Nanobody variants against a bacterial DUF433 protein

The target is a bacterial DUF433 domain-containing protein, possibly a single domain of it.

Target sequence: MITLEHSPVHSDPERLGGTLVFRGSRVPAQTLLDYLQDGYDLDGFLKEFPSVARSDAEEFLRLARSSDRG

The site includes a largely hydrophobic helical surface around target L33, F60, L63 and A64. It also takes in two polar loop stretches, E5 to S11 and S66 to R69.

Starting nanobody: QWQLVESGGGLVQAGGSLRLSCTASGFPSIILKMGWYRQTAGNEREWVAAINILGTIEYADSVKGRFTISRDNAKNTVYLQMNSLKPEDTAVYYCAARVLTPSPVFTLEVYWGQGTPVTVSS

Here is the predicted structure of the unmutated complex.
Amino acid sequence: MITLEHSPVHSDPERLGGTLVFRGSRVPAQTLLDYLQDGYDLDGFLKEFPSVARSDAEEFLRLARSSDRG
Amino acid sequence: QWQLVESGGGLVQAGGSLRLSCTASGFPSIILKMGWYRQTAGNEREWVAAINILGTIEYADSVKGRFTISRDNAKNTVYLQMNSLKPEDTAVYYCAARVLTPSPVFTLEVYWGQGTPVTVSS
């Protein structure tokens, strides 16, 4: 278990089951993943979703990429 | 309520193949990585393979070239294709999901399936 000091995402309280959205926005974290899968880069995503802070998007991607070997 | 449901285990002769499946459902938040571990009696669980939410794949050296992990996002399912099986691959295989959990503080936690037994006879 790893506790995050500053989470880049939170649950959207207006959705059943709590969709994860970027902090301070209603943009789902899944939307970034879909854009990257479709060939967009981070700059392209942030241009389309200016409510998402670059630091939060970068932190989310770092969490998704981390190796845990265990 | 979350579930990780493994299937595909069984008995197979050395040199044979098995395909394991793991379906994730009901998780309250995003699954960053799914993977497979295995365990023999009296030993710690050994990591086998993983695929993260971005599609990056990693394998333990002992299975590289013989096992292939893949994912079907539409079914929220990961697969482990196990080829060229050896008696030393005999273990209980566990699906694991690394999840970003929102409450009461955000944490990175690992969730485990119940396991599916694999026996490779010589």

Numbering is sequential along each chain and follows no antibody scheme. Structures and outcomes alike are computed rather than measured, with each effect read from a comparison of modelled interfaces. Each trial mutates the best nanobody so far, called the parent.

What does F to H at position 106 do? In the binder's CDR3, F106 pairs its backbone with target L4 and rests against L4, S7 and H10.

Prediction: Affinity is expected to stay about the same, and the parent is kept. Histidine preserves those contacts and adds a hydrogen bond to the backbone of target V9, without evident benefit.

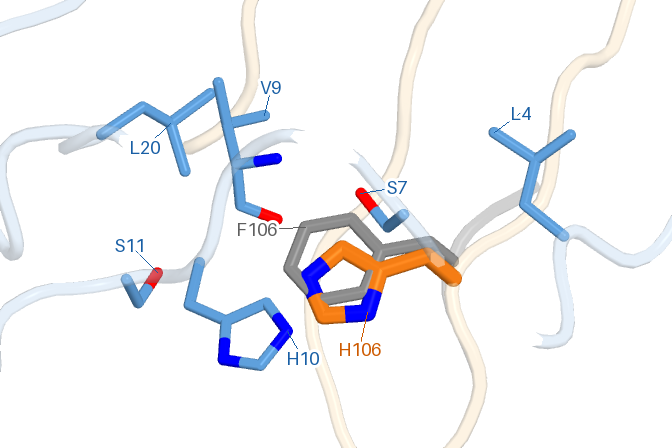
F to H at position 106 near target L4, S7, V9 and H10, with the old side chain gray, the new one orange and target residues blue. The close-ups each come from a single predicted structure, whose polar contacts are dashed; the text goes by what most predictions agree on, which may be fewer bonds.

What about I to S at position 53 with T to I at position 107? Binder I53, in CDR2, touches target L33 and A64, while T107 meets target M1 and T3.

Prediction: The pair is predicted to bind more weakly and is dropped. No reliable pose emerges. Serine may leave the hydrophobic patch uncovered, though either mutation could be responsible.

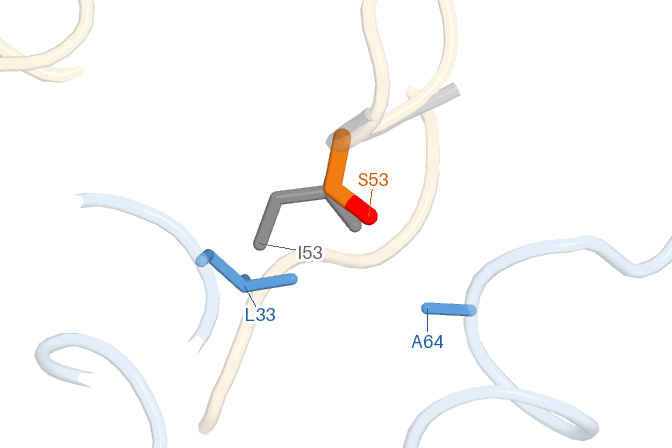
I to S at position 53, with target L33 and A64.

How does P to I at position 28 fare alongside L to I at position 108? Binder P28, in CDR1, grazes target G18, and L108 both touches target I2 and pairs with its backbone.

Prediction: Modelled affinity hardly moves, so the parent stays. I28 brushes target G17 and G18, while I108 keeps the backbone bond and shifts its packing to target L4 and L63. Binder K33 loses its salt bridge to target D68.

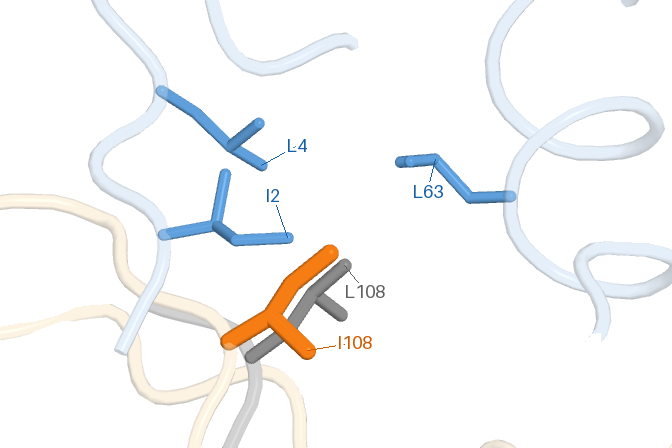
L to I at position 108, with target I2, L4 and L63.

What if P to N at position 28 comes with E to I at position 109? Binder P28 skims target G18, and E109 lies against target M1.

Prediction: Computed affinity is essentially unchanged, and neither mutation is kept. N28 settles against target G17 and G18, hydrogen bonding to the G18 backbone, and I109 still touches target M1. Added contacts need not improve a design.

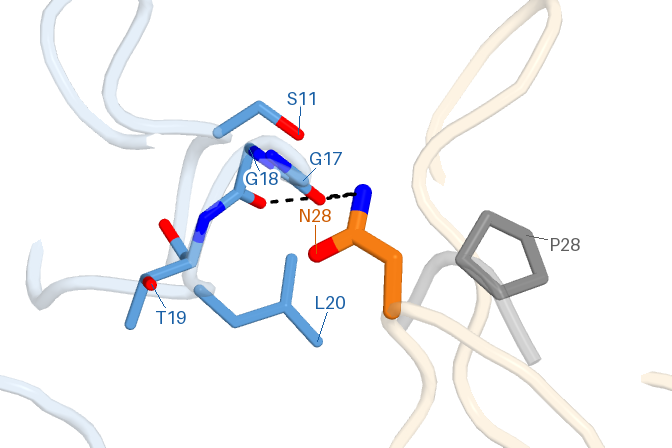
P to N at position 28, with target G17, G18 and their neighbours.

What follows from I to M at position 30? This CDR1 residue sits against target L20 and F60.

Prediction: The variant is predicted to bind more tightly and becomes the parent. Methionine has the same partners, so its flexible chain may simply fit them better. Elsewhere, binder R98 gains a hydrogen bond to target S66, I53 leaves target A64, and binder K64 nears the like-charged target R69.

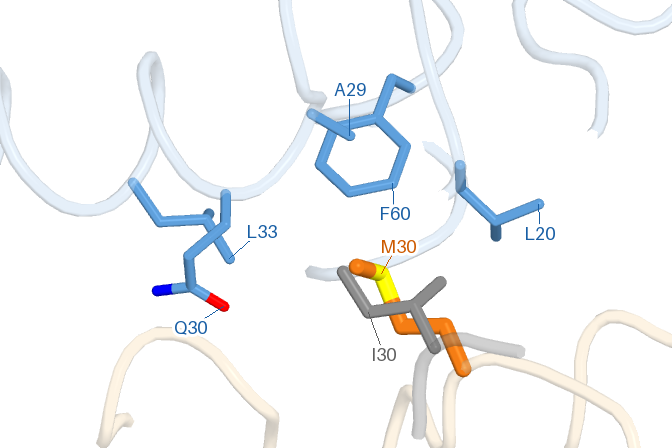
I to M at position 30, with target L20, A29, Q30, L33 and F60.

What does I to H at position 53 do? In this parent, I53 leans on target L33.

Prediction: Predicted affinity falls sharply, and isoleucine stays. The pose is too uncertain to read, but a polar ring plausibly makes a poor partner for leucine.

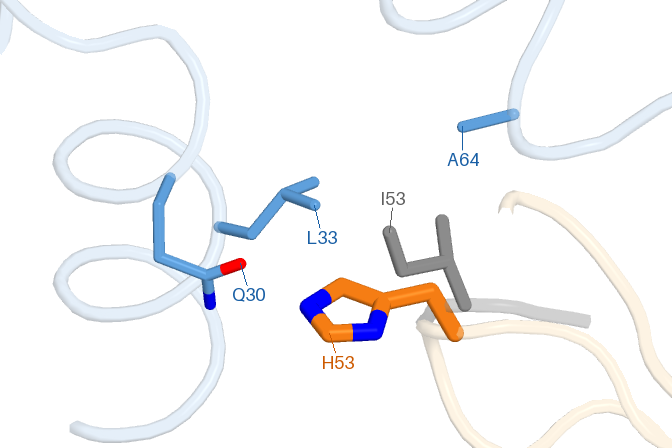
I to H at position 53, with target Q30, L33 and A64.

And N to H at position 52? Binder N52, in CDR2, touches target A64 and hydrogen bonds to its backbone.

Prediction: This variant is expected to bind more weakly and is set aside. Histidine keeps the bond but lies against target R65 and S66. Binder L54 trades target L61 and R65 for L36, and M30 loses target L20, suggesting that the ring displaces nearby packing.

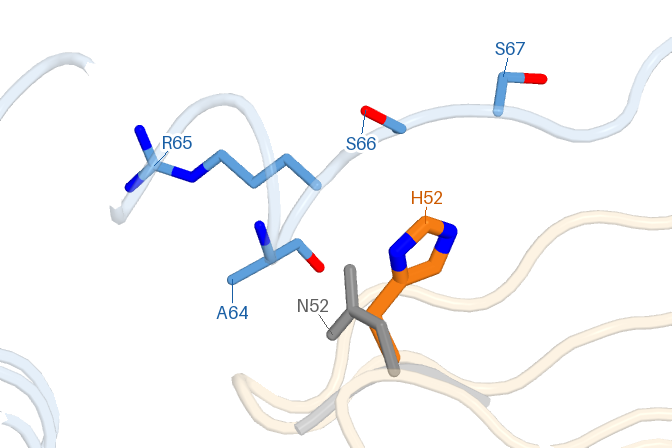
N to H at position 52, with target A64 to S67.

How does I to F at position 53 fare? The isoleucine being replaced contacts target L33.

Prediction: Much weaker binding is predicted, so the parent stands. The complex cannot be placed with confidence. Since phenylalanine is also hydrophobic, size and shape probably matter here too.

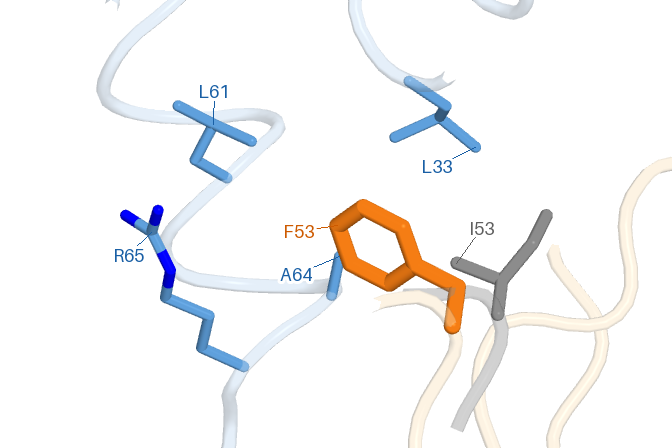
I to F at position 53, with target L33, L61, A64 and R65.

What about S to E at position 29? This CDR1 serine only brushes target L20.

Prediction: Computed affinity falls, and serine is retained. Glutamate finds no lasting partner on the target, and the contacts do not explain the loss.

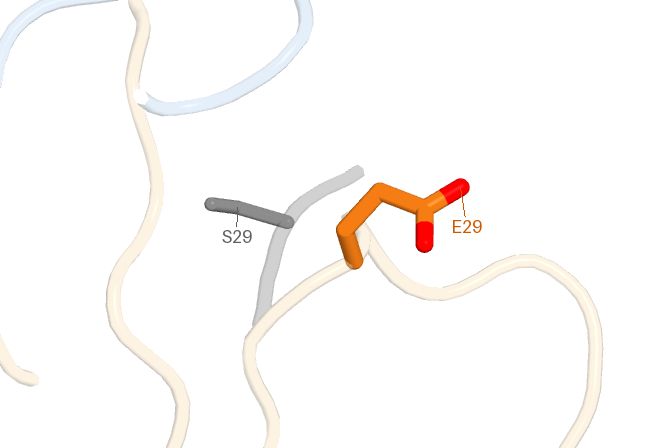
S to E at position 29, with the old binder laid onto the new pose and no target residue close enough to draw.

What happens with S to I at position 29 plus L to W at position 108? Binder S29 grazes target L20, and L108 pairs its backbone with target I2.

Prediction: The pair is predicted to bind more weakly and is not carried forward. I29 makes no stable target contact, while W108 keeps the backbone bond and covers target I2 and L63. Binder L54 loses target L61, and R98 loses its bond to target S66. Both trials replacing S29 fare worse, hinting at a role in loop shape, but tryptophan could also be the cause here.

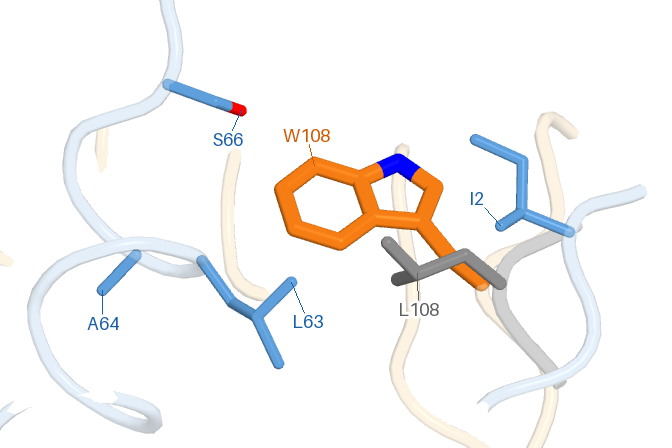
L to W at position 108, with target I2, L63, A64 and S66.

What of K to R at position 33 with F to S at position 106? Binder K33, in CDR1, bonds to the backbone of target S66 and forms a salt bridge with D68. Binder F106 pairs with the target L4 backbone and touches L4, S7, H10 and L20.

Prediction: Predicted affinity rises, and both mutations enter the parent. R33 keeps the S66 bond but lacks the salt bridge in this model. S106 keeps both L4 interactions and hydrogen bonds to target S7, while binder E58 stops packing against target S67. A small polar residue may suit the loop around S7, but neither mutation can be credited alone.

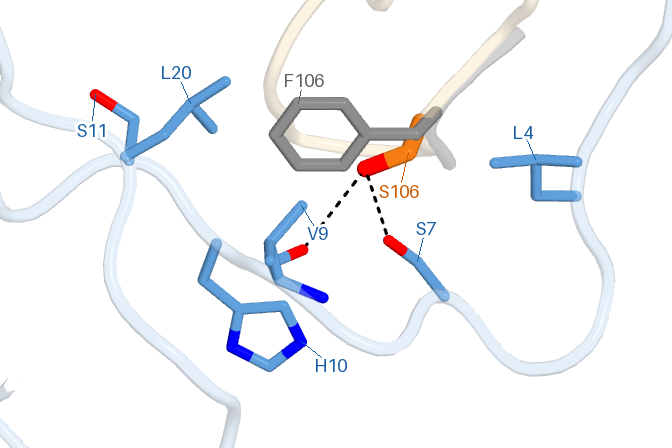
F to S at position 106, with target L4, S7, H10 and L20 among the residues drawn.

How do M to F at position 30 and L to Q at position 54 fare together? Binder M30 contacts target L20, A29 and F60, and L54, in CDR2, contacts target L33, L61, A64 and R65.

Prediction: Modelled affinity falls steeply, and both are discarded. There is no trustworthy pose. A rigid ring at 30 or a polar amide at 54 could each disturb the hydrophobic packing.

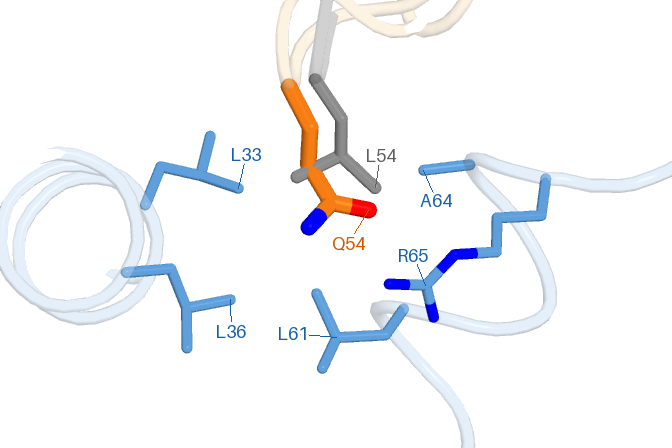
L to Q at position 54, with target L33, L36, L61, A64 and R65.

What does L to W at position 54 do alone? The leucine nestles among target L33, L61, A64 and R65.

Prediction: The variant is predicted to bind far more weakly, so leucine remains. Tryptophan keeps those partners except R65. Binder W47 loses target R69 and E58 loses its hydrogen bond to target S67, so the added bulk may push the binder off that loop.

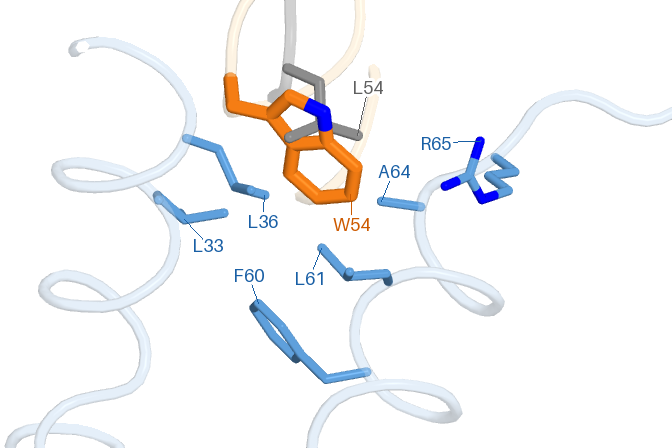
L to W at position 54, with target L33, L61, A64, R65 and nearby residues.

And S to T at position 103? This CDR3 serine makes only glancing contact with target S11.

Prediction: Expected affinity holds about level, and the parent is unchanged. Threonine is similarly peripheral, although binder W47 gains a hydrogen bond to target D68.

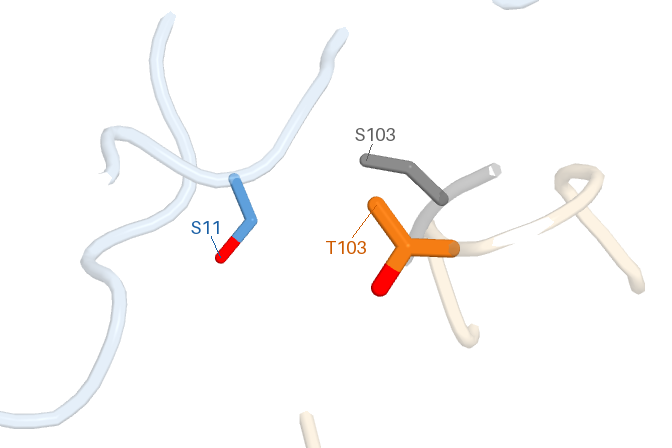
S to T at position 103, with target S11.

What follows from P to G at position 104? This CDR3 proline has no consistent contact with the target.

Prediction: The variant is predicted to bind more tightly and becomes the parent. The backbones of binder G104 and T101 now hydrogen bond to target S7, perhaps because glycine frees the loop and supplies the backbone NH that proline lacks. Binder R33 gains a bond to target S66, and D61 a salt bridge to target R69. Meanwhile, binder L54 leaves target L33 and A64, and V105 leaves target T3.

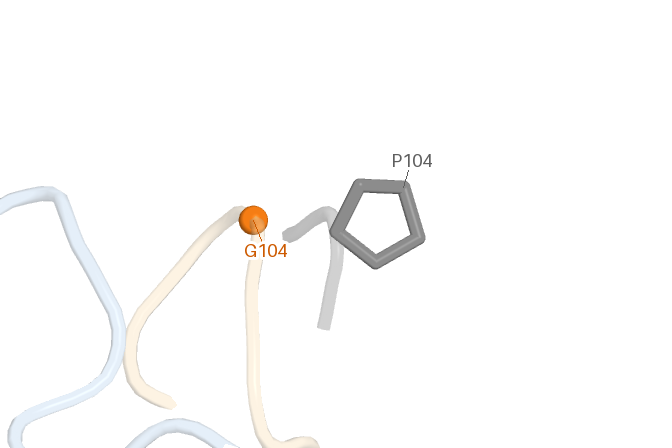
P to G at position 104, with the old binder laid onto the new pose and no target residue close enough to draw.

What does R to P at position 98 do? Binder R98, in CDR3, forms a salt bridge with target D68.

Prediction: Computed affinity falls a long way, and arginine stays. Proline makes no lasting target contact. Binder R33 trades a hydrogen bond to target S66 for packing and loses S67, while T101 loses its bond to target S7. Both the missing charge and a distorted loop may contribute.

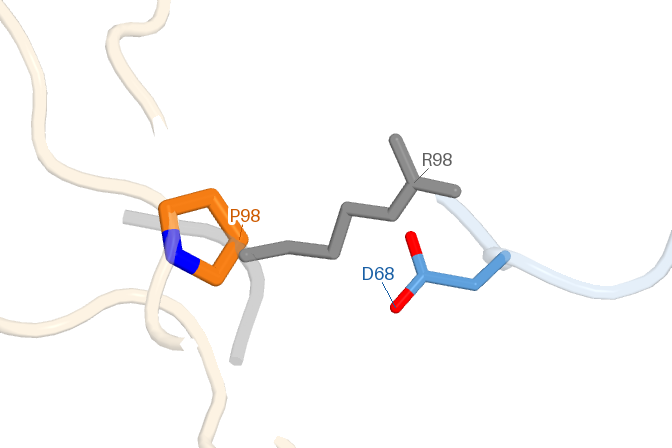
R to P at position 98, with target D68.

The best design carries I to M at position 30, K to R at position 33, P to G at position 104 and F to S at position 106. It is predicted to bind far more tightly than the start, with moderate confidence in its modelled interface.

Final sequence: QWQLVESGGGLVQAGGSLRLSCTASGFPSMILRMGWYRQTAGNEREWVAAINILGTIEYADSVKGRFTISRDNAKNTVYLQMNSLKPEDTAVYYCAARVLTPSGVSTLEVYWGQGTPVTVSS

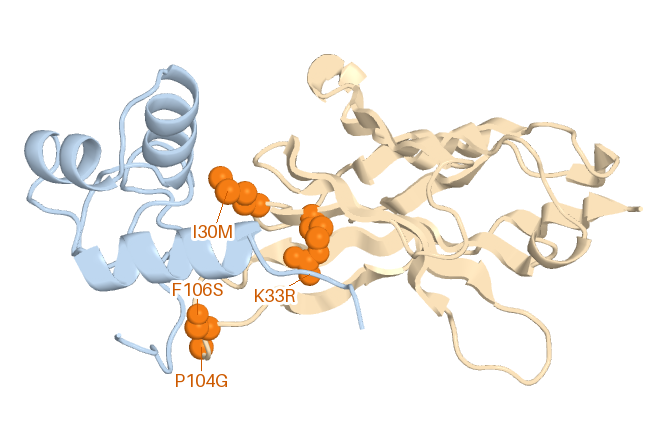
The whole final complex, with the target pale blue, the binder pale orange and side chains that differ from the start as orange spheres.

Against the target's helices, the predictions favor medium-sized hydrophobic side chains: binder M30 and the unvaried L32 at target F60, I53 at target L33, and L54 beside it. At the target's S66 to R69 loop, they favor complementary charges, with binder R33 and R98 facing D68 and binder D61 facing R69, supported by binder W47, N52 and E58. Along the target loop around S7, they favor a flexible glycine at 104 and a small polar serine at 106, the latter tested only together with R33.

The predictions argue against rings at binder positions 52 to 54, proline at 98 and, less firmly, replacing S29. The mutations tried at 28, 103 and 109 appear to offer little.